# Nanobody variants against a Sphingomonas rRNA methyltransferase

The target was ribosomal RNA small subunit methyltransferase G from Sphingomonas.

Target sequence: MTEDEARDWVSQHFGDDGLAAMRQLVEIVTAESAQQNLVAPSTLSAMWTRHVVDSAQLLMLASKDAGVWLDIGSGAGFPGLVIAALTDRPVCLVEPRRRRADFLVQAAEAMGVGERVTVKCARIEDVLVDARIISARAVASLDSLFAWGAKCASSATCWILPKGRTALADVAAAQLAWDGVFHVEHSITDPDSLIVLASGVTRR

Starting nanobody, numbered sequentially along the chain: EVQLVESGGGLVQPGRSLTLSCAASGFTLGDYVSGWYRQAPGKQRELVAAIMKGVVFYADSVKGRFTISRDNAKNSIYLQMNSLRPEDTALYYCAAGPDPFKPAYWGQGTQVTVSS

Here is the predicted structure of the unmutated complex.
């Protein structure tokens, strides 16, 4: 997917308002990346593909209800701020690093979504939120994510976890300690990347 | 010697079914992500379905029509292809490895042709 194709995809699925919101987010993140390491420097020339559409595609896999979307290890706001800007859902962003959490607050305010976004400057193990969706991009093993986020999950919770080429093996490893219903979907931004969907996740 | 051997390809009419089989020797399929790939004339090879310890992936074009399965005792995987369409015409490969997008071991392929 090229950067032009990514912008077209956003416009097609989220309209001119969605495109404008994502353009604003890209500008905010790019500007702050001069001050702190928010995204891998190699992705700065591919922000729309590697971050915006890579995040927004999760909405195609998610239920459309108004339940809380919890994003673990939000970092630069991907996927969390993309979700907040492109839906009406309440969003909780968990980010233990103070400078990054402060950035997320400022970015949400600047984008006009501050009322729907809660930023928790904490480790996920210390967060108590009743989540309908849990996302996490490029953080830890599935076993660790399920253990850390278990207090925020219920039988109604769907986990939407972008993984990479090894997603099938990662799920098989997690199934040694966790029961649940697991599916794997293709990423639209990277033909070699897979997304893990999990529900009913409980410790064996 | 490591080998993957496909069988079960052939010529069928649209709407019919086929089952592909792949038997492995020289290694244990269950230790790897294993799956089915296809290459239509003039197209890139694509992942059709993959399995690792009961977790499955399907390409969107085959969901609901194709089913991958594994028989550990026979060191084999299978692809049940139902409701076949002309666009399913391709050379089908069995492959295995830790990375389903760069499999370490490949079979020679079996031709599936769907035509009226």
């Amino acid at each position: 997917m090229t950067e032009d194709e990514a912008r077209d995809w956003v416009s097609q699925h989220f309209g001119d308002d969605g495109l404008a919101a994502m353009r604003q987010l890209v500008e905010i993140v790019t500007a702050e990346s001069a001050q702190q390491n928010l995204v891998a420097p190699s992705t700065l020339s591919a922000m729309w593909t590697r971050h915006v559409v890579d995040s927004a595609q999760l909405l195609m896999l998610a239920s459309k209800d108004a339940g809380v979307w919890l994003d673990i290890g939000s970092g630069a706001g991907f996927p969390g701020l993309v979700i907040a800007a492109l839906t009406d859902r309440p969003v909780c962003l968990v980010e233990p690093r103070r400078r990054r959490a402060d950035f997320l607050v400022q970015a949400a305010e600047a984008m006009g979504v501050g009322e729907r976004v809660t930023v928790k400057c904490a480790r996920i193990e210390d967060v108590l939120v009743d989540a309908r969706i849990i996302s996490a991009r490029a953080v830890a093993s599935l076993d660790s994510l399920f253990a850390w986020g278990a207090k925020c999950a219920s039988s109604a919770t769907c986990w939407i976890l972008p993984k990479g080429r090894t997603a099938l093996a990662d799920v098989a490893a997690a199934q040694l300690a966790w029961d649940g219903v697991f599916h794997v979907e293709h990423s639209i931004t990277d033909p070699d990347s897979l997304i893990v969907l999990a529900s009913g996740v409980t410790r064996r | 010697e490591v080998q993957l051997v496909e069988s079960g390809g052939g010529l069928v009419q649209p709407g019919r079914s086929l089952t592909l089989s792949c038997a492995a020797s020289g290694f244990t399929l269950g230790d790897y992500v294993s799956g089915w790939y296809r290459q239509a004339p003039g197209k890139q090879r694509e992942l059709v379905a993959a399995i690792m310890k009961g977790v499955v992936f399907y390409a969107d074009s085959v969901k609901g029509r194709f089913t991958i399965s594994r028989d550990n005792a026979k060191n084999s995987i299978y692809l049940q292809m139902n409701s076949l369409r002309p666009e399913d015409t391709a050379l089908y490969y069995c492959a295995a490895g830790p990375d389903p997008f760069k499999p370490a071991y490949w079979g020679q392929g079996t031709q599936v042709t769907v035509s009226s």

All structures and binding outcomes here were computed, and none was measured.

## 1. F57Y

Binder F57, in CDR2, lay against target L168, V184, E185, H186 and L194. Mutation to tyrosine left predicted binding about the same, so the starting design remained the baseline. Y57 kept V184, H186 and L194 but lost L168 and E185, suggesting that the ring's contacts were not all essential.

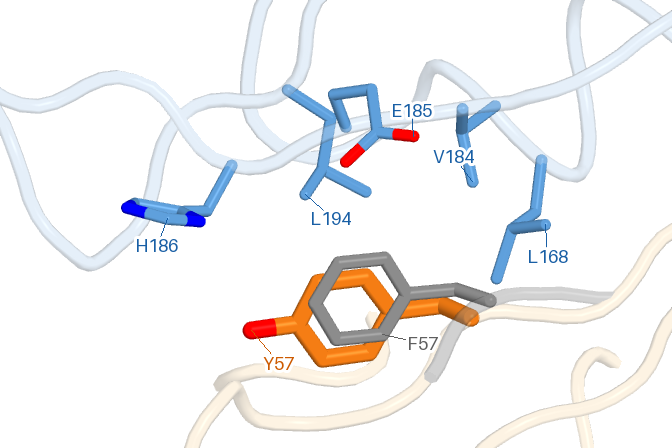
F57Y among target L168, V184, E185, H186 and L194, with the old side chain in gray, the new one in orange and target residues in blue. Each close-up shows one of several predicted models, with close polar atoms joined by dashes; the text counts only contacts that most of the models share.

## 2. F101R

In CDR3, the ring of binder F101 rested on target R165, D192 and L194. Arginine was predicted to impair binding severely and was dropped. The variant could not be placed reliably on the target. Losing the ring against L194 and bringing a positive charge near R165 may both have contributed.

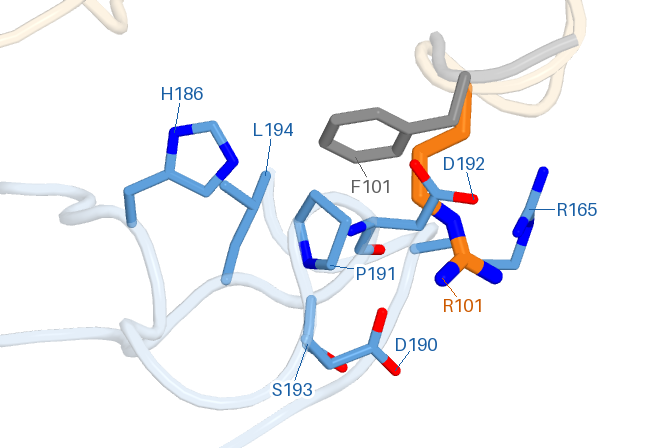
F101R overlaid on the baseline pose, near target R165, H186 and D190 through L194.

## 3. K53T

Threonine replaced binder K53, a CDR2 residue that touched the target helix at A172. The calculation showed no real preference, and lysine stayed. T53 only grazed target A172 and Q175, while binder V55 gained target V184 and binder F57 lost target E185. Lysine's length and charge seemed to matter little here.

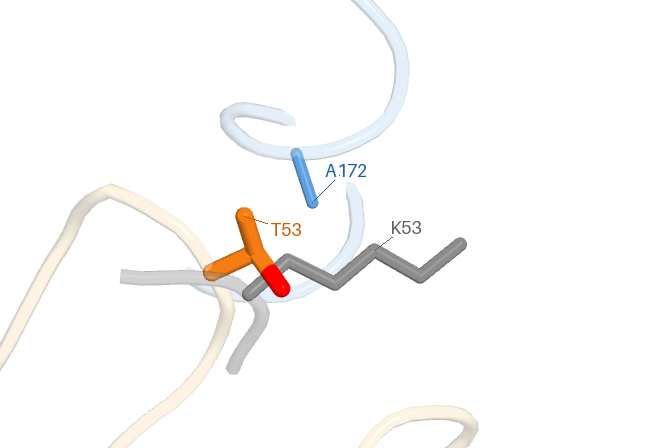
K53T beside target A172.

## 4. F101S

This step put serine in place of binder F101, the ring contacting target R165, D192 and L194. The variant was far inferior by the score and was discarded. No dependable binding arrangement emerged. A small polar side chain probably could not cover L194 and the hydrocarbon stem of R165.

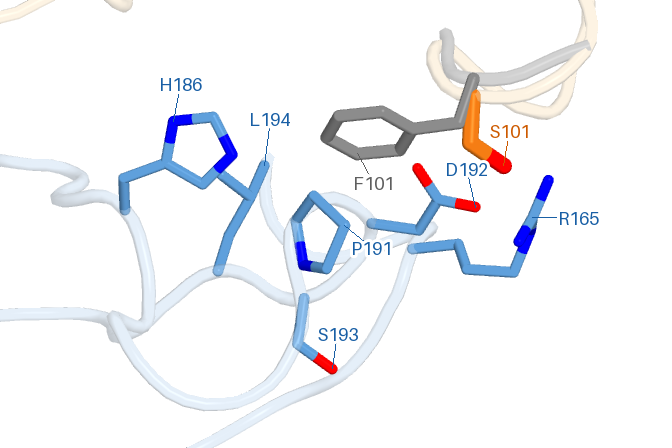
F101S superimposed on the baseline pose, with target R165, H186 and P191 through L194.

## 5. D99E

Binder D99, in CDR3, sat against target R165 and formed a salt bridge with it. Mutation to glutamate was expected to reduce affinity sharply, so aspartate was retained. The modelled complex was too uncertain to assign contacts. Because glutamate preserved the charge while adding a methylene group, the result suggested that the salt bridge depended on precise reach.

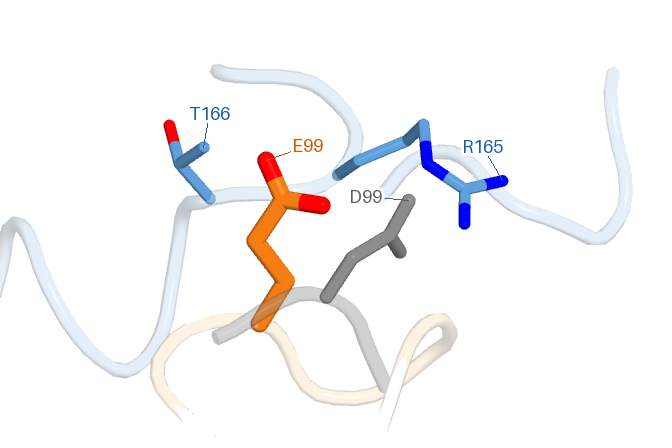
D99E with target R165 and T166.

## 6. V56L

Binder V56, in CDR2, made only glancing contact with target L168 and V184. Leucine was roughly neutral in the calculation and was not adopted. L56 brushed the same residues just as lightly, consistent with a position at the margin of the interface.

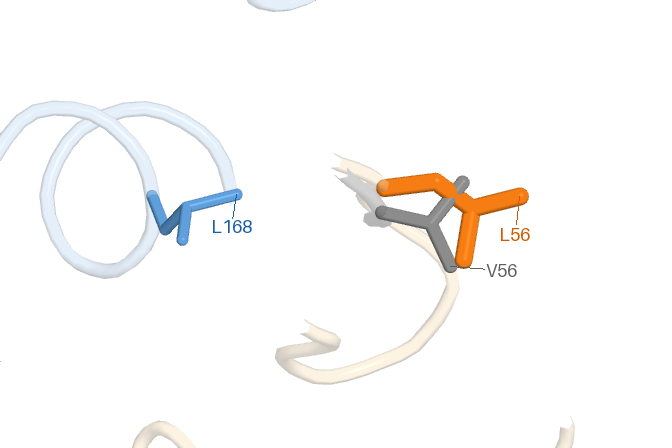
V56L near target L168.

## 7. F101Q

Glutamine was tried at binder F101, whose ring met target R165, D192 and L194. Binding was predicted to weaken greatly, and the baseline stood. The variant had no trustworthy placement. Although longer than serine, glutamine likewise lacked the broad nonpolar face that this site appeared to need.

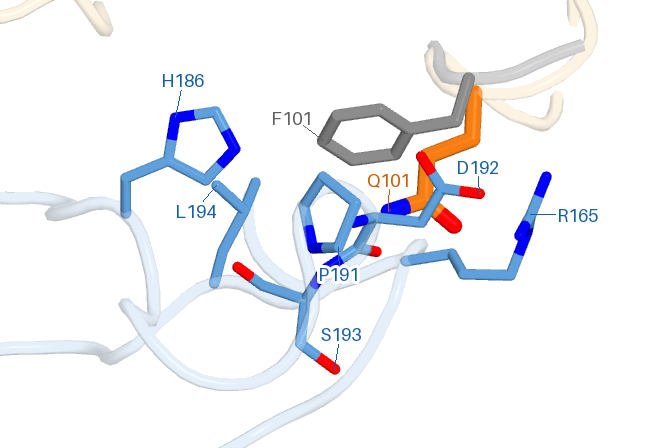
F101Q laid over the baseline pose, with target R165, H186 and P191 through L194.

## 8. F57A

Mutation to alanine removed the ring of binder F57 from target L168, V184, E185, H186 and L194. The calculation disfavored the change, and it was set aside. The binding geometry became uncertain. A lone methyl group was probably too little to maintain nonpolar contact with the target strand around V184 and H186.

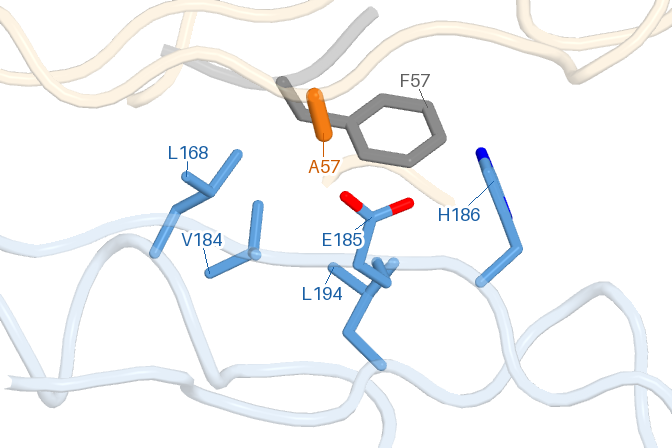
F57A facing target L168, V184, E185, H186 and L194.

## 9. V56F

Binder V56, which skimmed target L168 and V184, was enlarged to phenylalanine. By the score, the variant was about level with the baseline, so valine remained. Even the ring scarcely reached those residues, suggesting that extra bulk at this position did not become buried against the target.

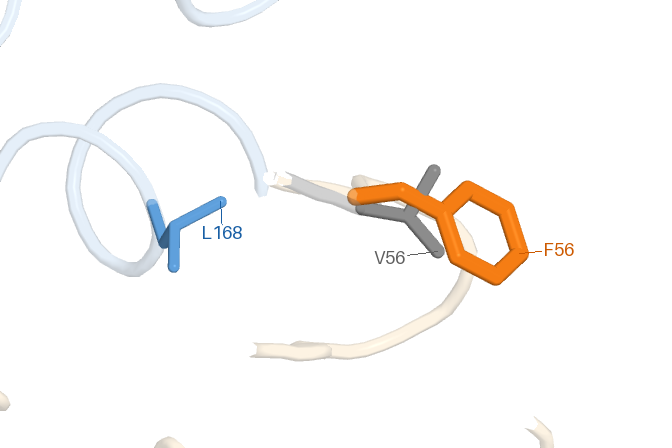
V56F near target L168.

## 10. K102T

Binder K102, in CDR3, was in marginal contact with target R165. Threonine was predicted to improve binding, and K102T entered the baseline. T102 also touched R165 only lightly, but binder framework residue D60 gained a hydrogen bond to target H186. A compact, neutral side chain may have eased repulsion near R165 and let the binder settle differently.

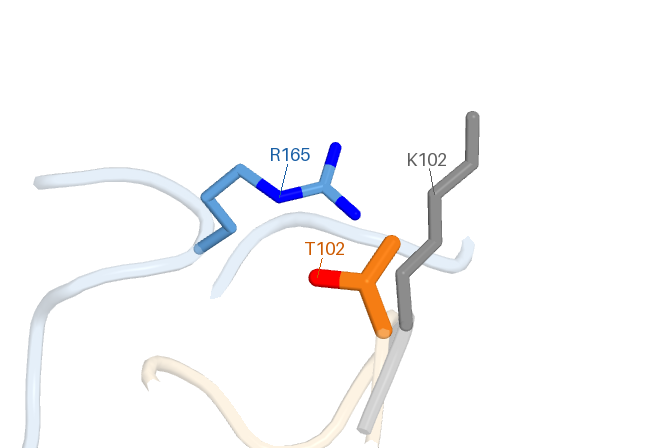
K102T beside target R165.

## 11. T102Y

The new binder T102, at the fringe of target R165, was changed to tyrosine. This mutation was expected to reduce affinity, and threonine was kept. Y102 lay against target R165 and D192 and hydrogen-bonded to D192, while the bond between binder D60 and target H186 disappeared. The added local contacts did not explain the outcome, though the bulky ring may have shifted the binder at a cost elsewhere.

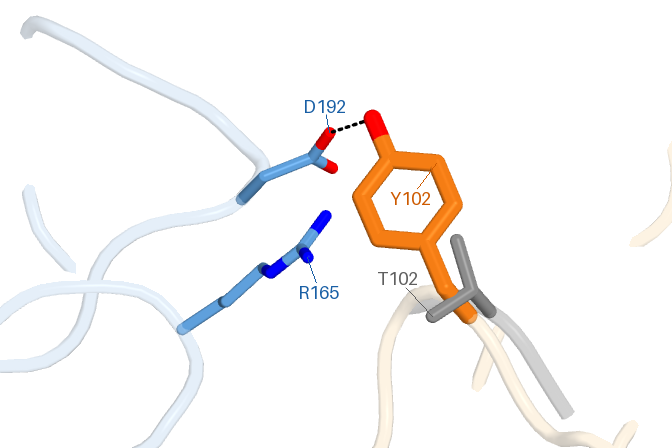
T102Y with target R165 and D192.

## 12. D99G

Glycine replaced binder D99, the salt-bridge partner of target R165. The calculation strongly disfavored it, leaving the baseline unchanged. No reliable complex was obtained. Glycine removed the carboxylate and may also have loosened CDR3. Together with D99E, this pointed to a need for both the charge and the length of aspartate.

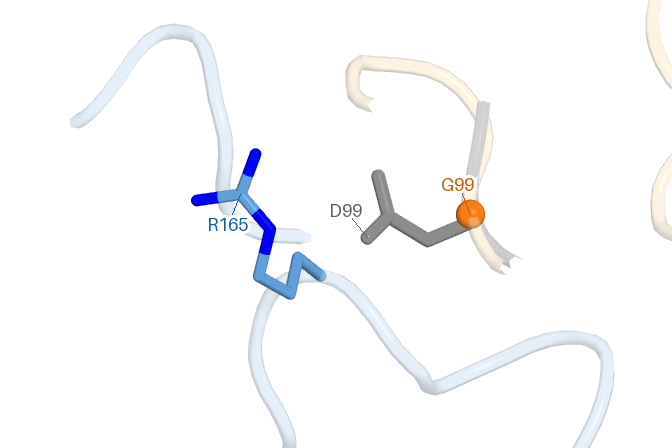
D99G placed on the baseline pose, beside target R165.

## 13. F101A

Binder F101, in contact with target R165, D192 and L194, was trimmed to alanine. A large loss of binding was predicted, and the mutation was rejected. The binder's position was again unresolved. Since a small nonpolar residue fared like the charged and polar ones, the ring's size and shape probably mattered along with its hydrophobicity.

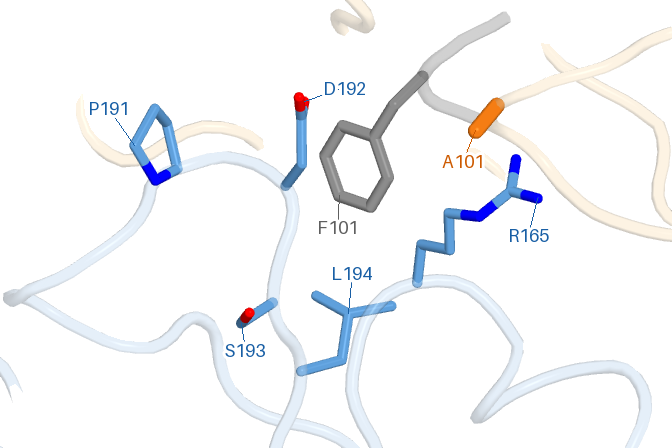
F101A with target R165 and P191 through L194.

## 14. F57V

Valine took the place of binder F57, which spanned target L168, V184, E185, H186 and L194. The variant was superior by the score, and F57V joined K102T in the baseline.

V57 retained only V184 and H186. However, binder V55 gained contact with target V184, and binder Y58 formed a backbone hydrogen bond to target H186 as binder D60 lost its bond to that residue. Valine may have let CDR2 sit closer to the target strand while still supplying the nonpolar bulk that alanine lacked.

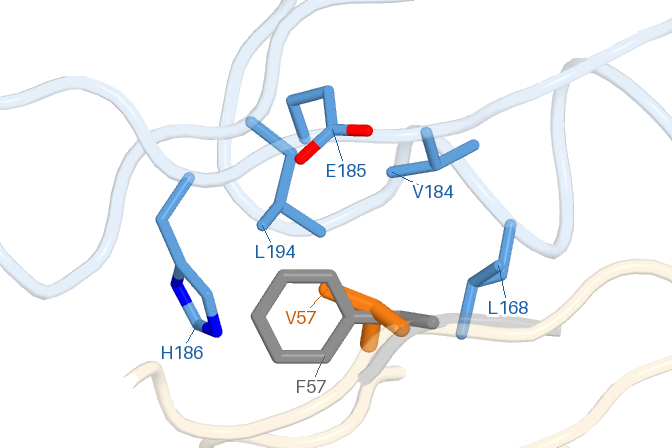
F57V among target L168, V184, E185, H186 and L194.

## 15. M52Y

In CDR2, binder M52 leaned on L168 and A172 of the target helix. Tyrosine was predicted to strengthen binding and was carried forward.

Y52 kept both contacts and added target A169. Binder V55 gained target A172 but lost V184, and binder V57 reached target L168. Binder V33 and D99 lost their contacts with target L168 and T166, respectively, while binder D60 came near the like-charged target E185. The broad, rigid ring probably covered the helix's nonpolar face well enough to outweigh those costs.

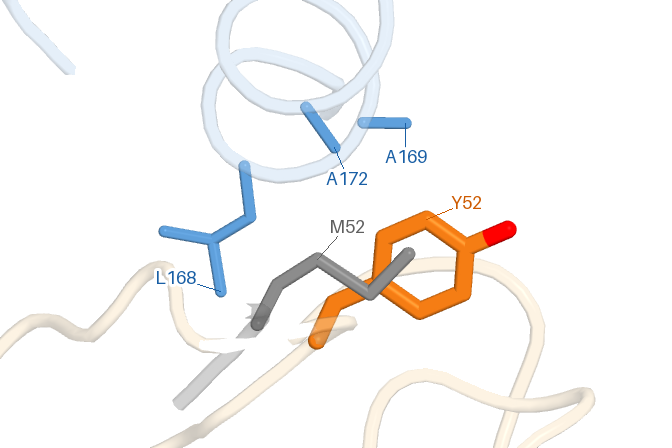
M52Y against target L168, A169 and A172.

## The resulting design

The best design overall combined M52Y, F57V and K102T. It was far superior to the start by the score, and its interface was predicted with confidence.

Final sequence: EVQLVESGGGLVQPGRSLTLSCAASGFTLGDYVSGWYRQAPGKQRELVAAIYKGVVVYADSVKGRFTISRDNAKNSIYLQMNSLRPEDTALYYCAAGPDPFTPAYWGQGTQVTVSS

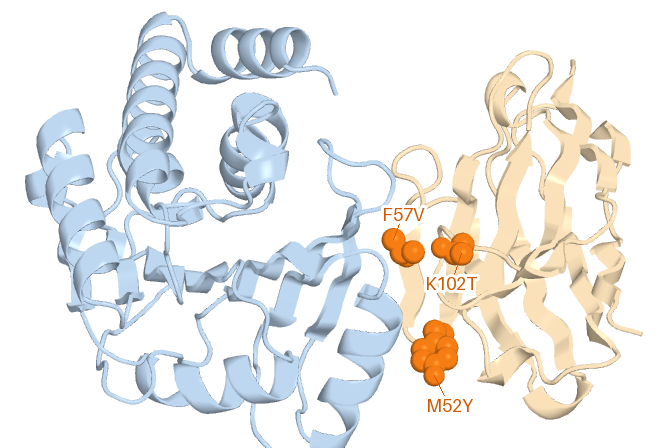
The whole final complex, with the target in pale blue, the binder in pale orange and the side chains changed by M52Y, F57V and K102T as orange spheres.

## What the predictions favored against this target

The most sensitive positions tested were in CDR3. The predictions favored aspartate at binder position 99, salt-bridged to target R165, and phenylalanine at 101, which lay against target R165, H186, D192 and L194 in the final model. At binder position 102, small, neutral threonine was preferred to lysine or tyrosine, and in that model it hydrogen-bonded to R165. Binder P100 added contact with target L168 but was never varied.

In CDR2, the calculation rewarded side chains sized to the surface they met. Tyrosine at binder position 52 suited the target helix at L168, A169 and A172, with binder V55 alongside. Compact, branched valine at binder position 57 suited the target strand at V184 and H186, accompanied by the backbone hydrogen bond from binder Y58. The mutations tried at binder positions 53 and 56 made little difference, and the salt bridge between binder K63 and target E185 went untested.

The predictions argued against replacing the binder's F101 ring with a small, polar or positive side chain, lengthening or removing the acid at 99, shrinking 57 to alanine, or placing a bulky ring at 102.